A cysteine partway along one helix marks the middle of the target site, in a strip of mostly small or nonpolar side chains bordered by charged ones. The target is a four helix bundle protein from Polyangium, possibly a single domain of it, and the binder is an 88-residue minibinder. All structures here are modeled, so every effect on binding is a prediction, not a measurement.

Target sequence: MAGDAAGVAEQIERKDSDLARQLRRAMHSVALNTAEGAGNVAGHKRQRYQSALGSACEVLACIQVAQAMRYIGGVDARVLERMDHVIATLGRLVYRRTS

Starting binder: SEEEEEAKEVVSALRSTILRLSPVAGGVKNAFKIAKRLLRYFEKKGSKSRRVKRFLRLIMKIASKSKNPEEFRKAYNKHEDEIEELER

Co-folded model of the target and the binder:
């Protein structure tokens, strides 16, 4: 699906397997660190969400690189917007007392 | 050339992501890690990506010298002319 980051990775793989591998690794890291943050006691939550944030930004960067390199031509702008929302949400979880 | 335009577009996209991330807690460290990983990718692709590699090396340099978002932004601004040239 064009609205799915996993589908984007599959499209990229047809042109550049190294970039697709990097994207998939980052996607798995987001999922793992977010799940561990949600399930951990307070002392480890921030560290896990901070790792998830970095990986989420790496996902966005890989997609943007693929777009600029013309490896993918059909990425829905909503996929990028959804990644922006995920990044913003994770940023809030990392620094939730910011005013 | 089309390859040159692609490289400029990559720099523009990465600049946007880096600036978005850098003011967030832990963002300077994340900016360094992302730049390092992407630089490794582009080094494997060869010389066609000189603009991108130069940009990524500059981000890594700035991030490595910055203890916090304020320092990162200040150092980034010192290099703004060079960064604009890489994007242009």

Binder helix 1 initially lies along target C57, A61, Q64, V65 and A68, while helix 2 reaches from target G54 and E58 to D16, D18 and L19. Each candidate is built on, and compared with, the current lead, which begins as the starting binder.

If V10A is engineered into the binder, the target is predicted to find it a tighter partner. The valine in helix 1 rests against target A68 and M69, whereas alanine only grazes A68. Binder V24 gains contact with target V94, and binder K45 leaves target M69. The smaller residue may let the helix settle differently, though the contacts give no clear explanation. This candidate becomes the current lead.

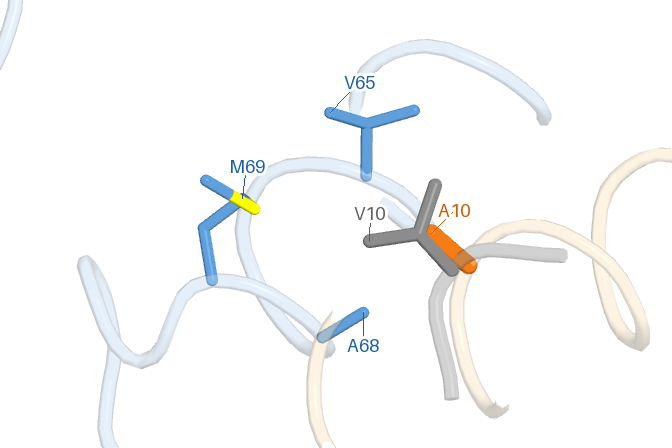
V10A beside target V65, A68 and M69, with the old side chain gray, the new one orange and target residues blue. The close-ups each come from a single predicted structure, whose polar contacts are dashed; the text counts only contacts that most of the models share.

Introduced into the current lead, E6M+G26P produces a predicted loss in binding. Methionine keeps the glutamate's contacts with target A68, M69 and R70, but removes a negative charge near that arginine. The loop proline meets target Q50 and V94, while binder V24 loses target L53. Lost charge or a stiffer loop could be responsible.

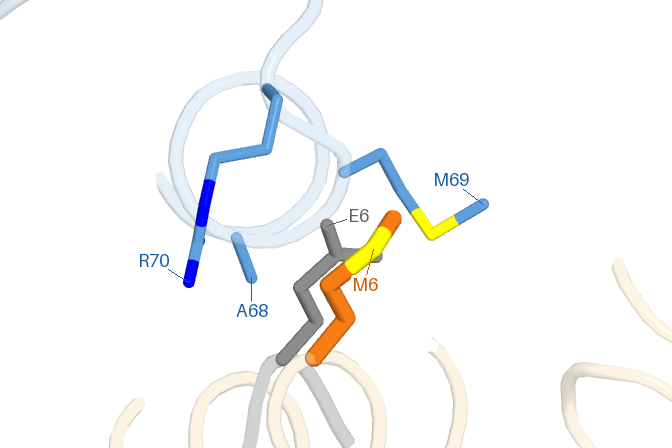
E6M beside target A68, M69 and R70.

The predicted verdict on Y41K is much weaker binding. The tyrosine in helix 2 hydrogen-bonds to target D16 and Y71 and lies against D16, D18 and L19. With lysine, the complex cannot be modeled reliably. Despite the nearby aspartates, a positive charge seems a poor substitute for a nonpolar surface over L19.

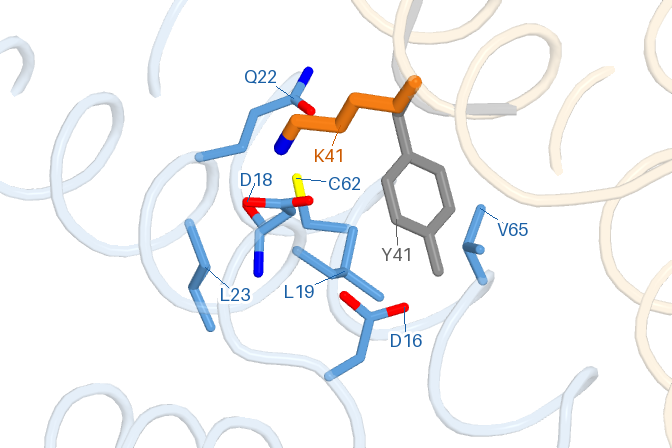
Y41K laid onto the earlier design's pose, near target D16, D18 and L19.

With T17M, the binder is expected to be a looser partner. The threonine in helix 1 touches target C57 and hydrogen-bonds to Q64. Methionine keeps C57 and reaches A61, but the hydrogen bond goes, as does the contact of binder V24 with target V94. A long, flexible chain may fit too poorly here to repay those losses.

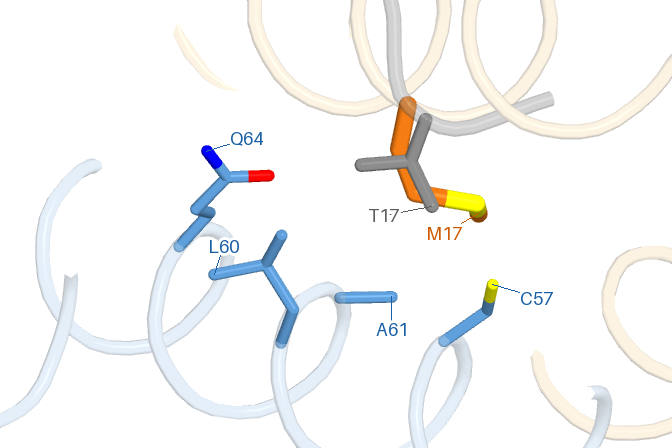
T17M among target C57, L60, A61 and Q64.

E9L+F42W produces a large loss in predicted binding. In the current lead, binder E9 touches target A68 and forms a salt bridge with R70, and binder F42 sits against target V65. The candidate yields no dependable model. Leucine cannot keep the salt bridge and tryptophan may crowd V65, but the effects are not separated.

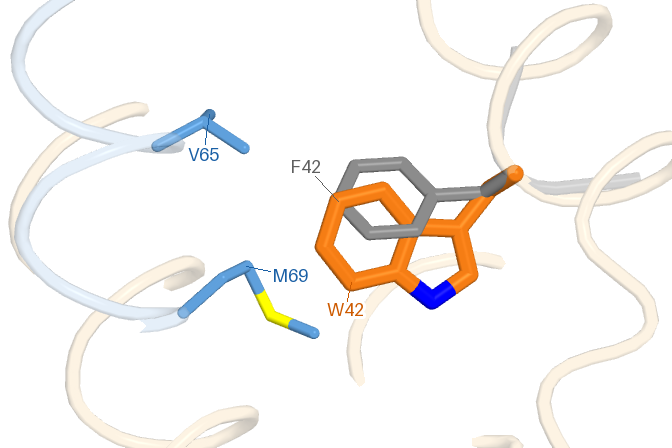
F42W beside target V65 and M69.

For R20M, the computed verdict is sharply worsened binding. The arginine in helix 1 pairs with target D84 and leans on I87, and without it the binder finds no convincing placement. Methionine offers a similar nonpolar stalk with no charge, which suggests that the salt bridge matters.

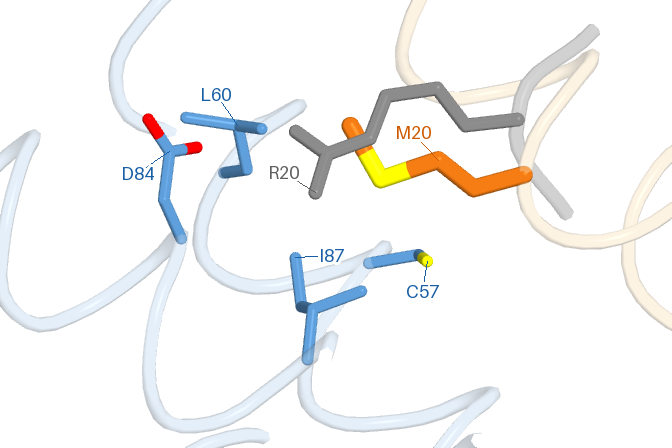
R20M near target L60, D84 and I87.

If A13S+I34T is built in, the target is predicted to find a far looser partner. Serine only brushes target Q64, where alanine sat snugly. Threonine gives up the isoleucine's close fit to target C57 and E58, merely skimming E58 and A61. Binder A25 gains target Y95, but binder T17, L21 and V24 lose target C57, L53 and V94, respectively. The added polar groups probably suit this face poorly.

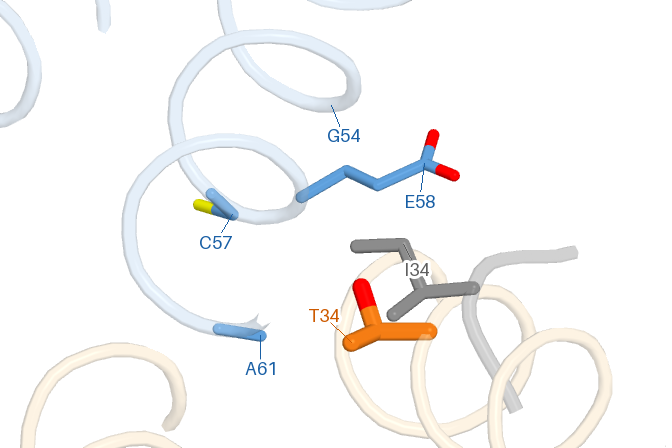
I34T near target G54, C57, E58 and A61.

Introducing E9D+R20N+R37A causes a steep drop in predicted binding. The original binder residues form salt bridges with target R70, D84 and E58, respectively, and the candidate has no trustworthy bound model. Aspartate shortens the reach toward R70, while the other swaps remove charge. Losing R20 could be enough, judging from R20M.

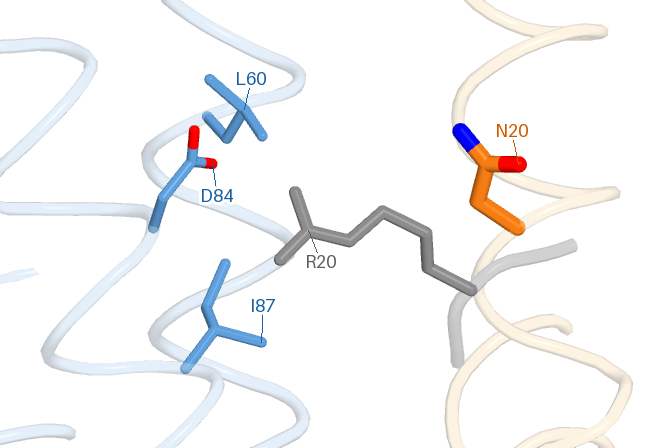
R20N near target L60, D84 and I87.

The verdict on T17Q+R37N+F42V is far weaker predicted binding. These swaps alter the binder's hydrogen bond partner for target Q64, remove its salt bridge to E58 and shrink the side chain covering V65. No reliable complex emerges, so the share of each is unknown.

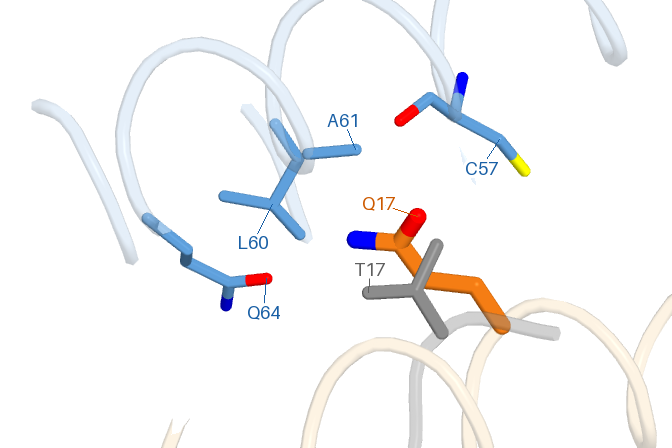
T17Q among target C57, L60, A61 and Q64.

Carrying Y41M+K44N, the binder is expected to be a much looser partner. Methionine lacks the hydroxyl that bonds to target D16 and Y71, and asparagine lacks the charge that pairs with target D18. The binder's position becomes uncertain, perhaps because both swaps weaken the same acidic patch.

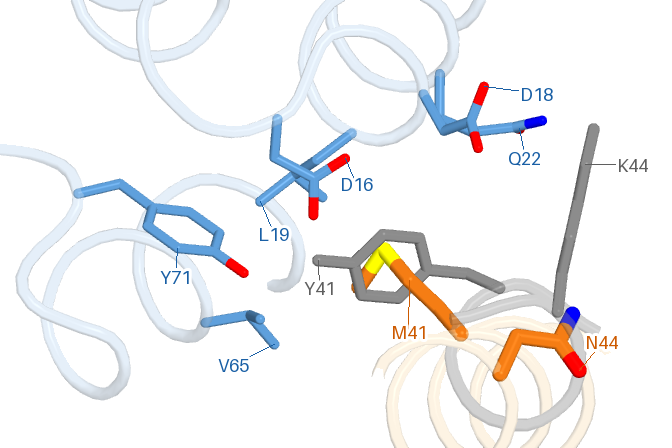
Y41M+K44N near target D16, D18, L19 and Y71.

Introduced into the current lead, N30E+I34M produces a predicted gain in binding. Glutamate gives up the asparagine's hydrogen bond to the backbone of target Q50 but lies against both Q50 and G54. Methionine retains target C57 and E58. Binder R37 adds a backbone hydrogen bond with target Q22 and closer contact with E58, while binder Y41 loses its bond to target Y71. The longer side chains may seat helix 2 better, and both are carried forward.

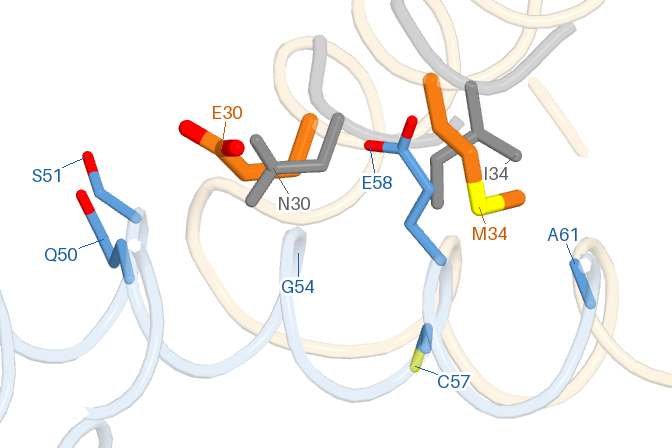
N30E+I34M along target Q50, G54, C57 and E58.

For L14F+P23L+E30L, the predicted verdict is greatly worsened binding. Phenylalanine still meets target V65, and loop position 23 keeps its backbone hydrogen bond to target Y95, but L30 moves from target Q50 and G54 to E58. The whole binder shifts: its E6 and E9 leave target A68, although E6 gains a salt bridge to R70. The new bulk may not fit the original arrangement.

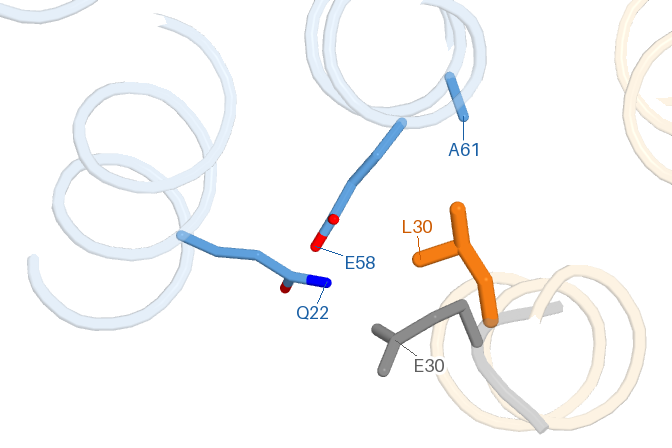
E30L near target Q22, E58 and A61, with the old binder laid onto the new pose.

If M34L is engineered in, the target is predicted to find an essentially unchanged partner. Leucine covers target C57 and E58 as methionine does, and binder F42 loses a contact with target M69. Either nonpolar side chain appears adequate, and the current lead keeps methionine.

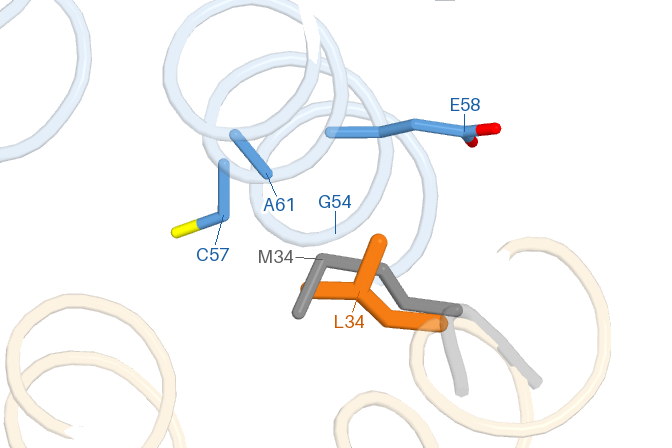
M34L near target G54, C57, E58 and A61.

T17I+A25K+R73K produces a gain in computed binding. Isoleucine gives up the hydrogen bond to target Q64 but spans C57, L60 and A61, a nonpolar patch that may suit a compact, branched chain better than it does methionine. In the loop, K25 keeps the backbone hydrogen bond to target Q50, adds another to Y95 and rests against that tyrosine, despite approaching the positive R46. Binder position 73, in helix 4, has no lasting target contact before or after. No swap can be credited alone, and all three enter the current lead.

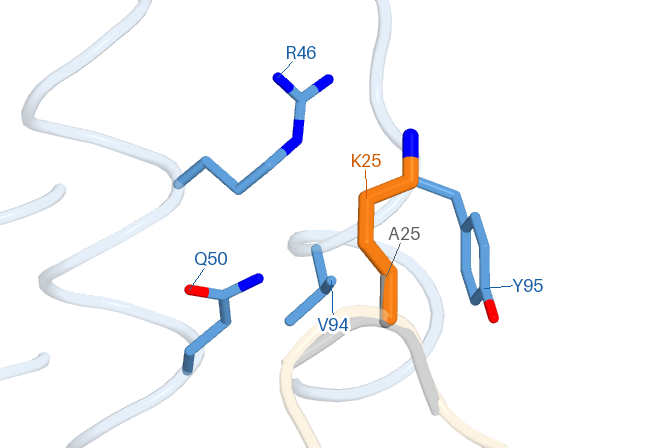
A25K near target R46, Q50, V94 and Y95.

The predicted verdict on E30K+R37T+F42L is a severe weakening of binding. The swaps reverse the charge beside target Q50 and G54, remove the salt bridge to E58 and reduce the cover over V65. The modeling settles on no credible complex. Any relief from repulsion between binder R37 and target R25 is apparently outweighed.

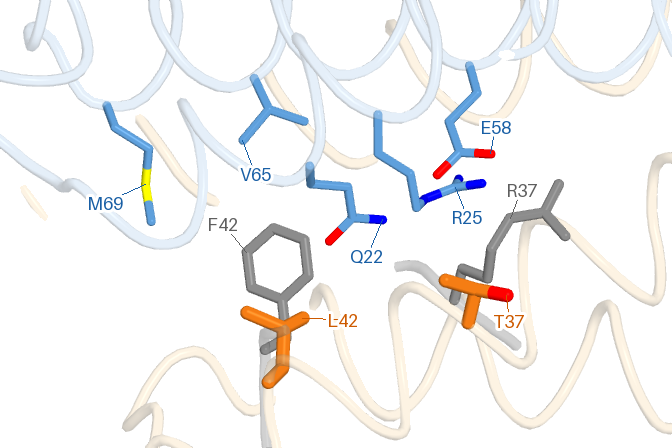
R37T+F42L laid onto the earlier design's pose, near target Q22, R25, E58 and V65.

With G26A+L38M, the binder is predicted to be a looser partner. Alanine presses on target Q50, which glycine hardly reaches. Methionine meets target V65, where leucine only skirts Q22, A61 and C62. However, binder L14 loses target A61, and binder V24 loses L53 and V94. As V24 also loses L53 in the candidate containing G26P, this loop may need its glycine.

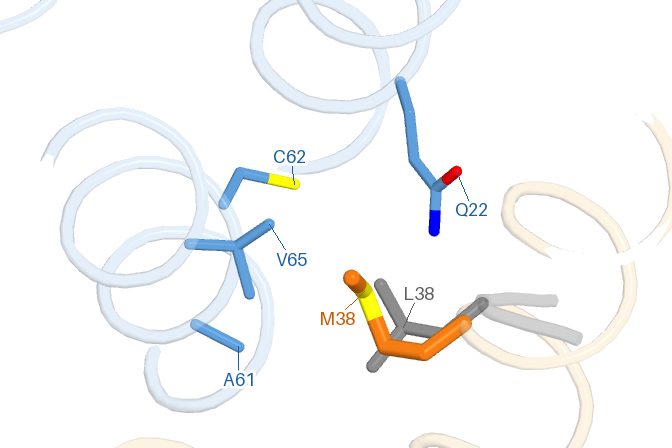
L38M near target Q22, A61, C62 and V65.

Introduced into the current lead, P23A+Y41L produces no net change in predicted binding. Position 23 stays in faint contact with target Y95. Leucine loses target D16 but still covers D18 and L19, while binder K44 regains a salt bridge to D18 and binder R37 loses its bond with target Q22. The tyrosine hydroxyl thus seems dispensable if suitable nonpolar contact remains. Neither swap is kept.

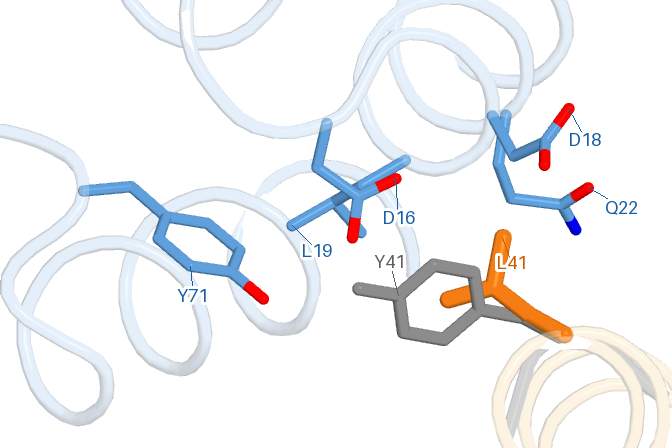
Y41L near target D16, D18, L19 and Y71.

For L21F+E30I+R37I, the computed verdict is worsened binding. Phenylalanine keeps target C57 but trades L53 and G54 for L60, A61 and I87. Binder I30 moves to target C57 and E58, and I37 turns to L19 and M69, without the arginine's salt bridge. Binder K33 pairs with E58 instead, but the binder slides, pulling its E6 and E9 off target A68. The added nonpolar surface seems not to compensate for this displacement.

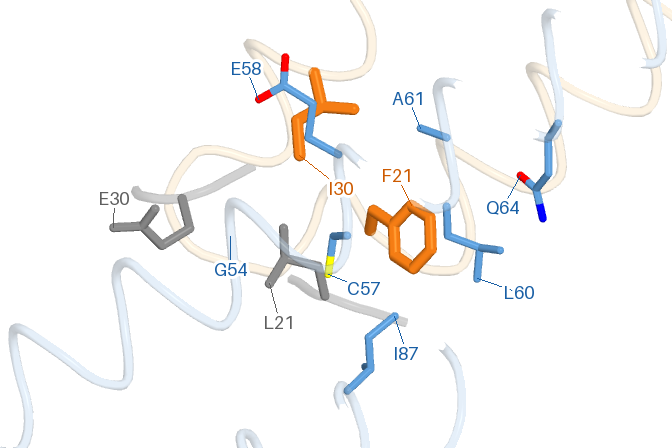
L21F+E30I near target G54, C57, E58, L60, A61 and I87.

The best design overall carries V10A+T17I+A25K+N30E+I34M+R73K. It is predicted to bind far better than the starting binder, and its interface is modeled with confidence.

Final binder: SEEEEEAKEAVSALRSIILRLSPVKGGVKEAFKMAKRLLRYFEKKGSKSRRVKRFLRLIMKIASKSKNPEEFKKAYNKHEDEIEELER

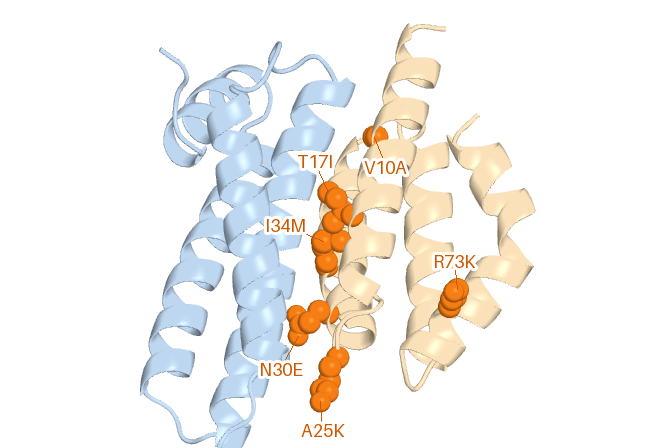
The final complex, with the target pale blue, the binder pale orange and side chains that differ from the start as orange spheres.

The predictions favor a nonpolar center with charged partners at its edges. Around target C57, they favor isoleucine at binder position 17, leucine at 21 and methionine or leucine at 34. Farther along, they favor alanine at 10 and 13, with L14 and F42 against target V65. Binder position 41 suits tyrosine or leucine over target L19. At the other end, the favored arrangement has binder V24 against target L53, V94 and Y95, followed by K25, a glycine at 26 and E30 beside target Q50.

Among the salt bridges, binder R20 to target D84 has the most direct support. Binder E9 to target R70 and binder R37 to target E58 also look worth keeping, though both are changed only alongside other swaps. The predictions disfavor lysine at 41, methionine at 17, an uncharged residue at 20, small polar residues at 13 and 34 together, and bulky nonpolar combinations that move the helices out of position.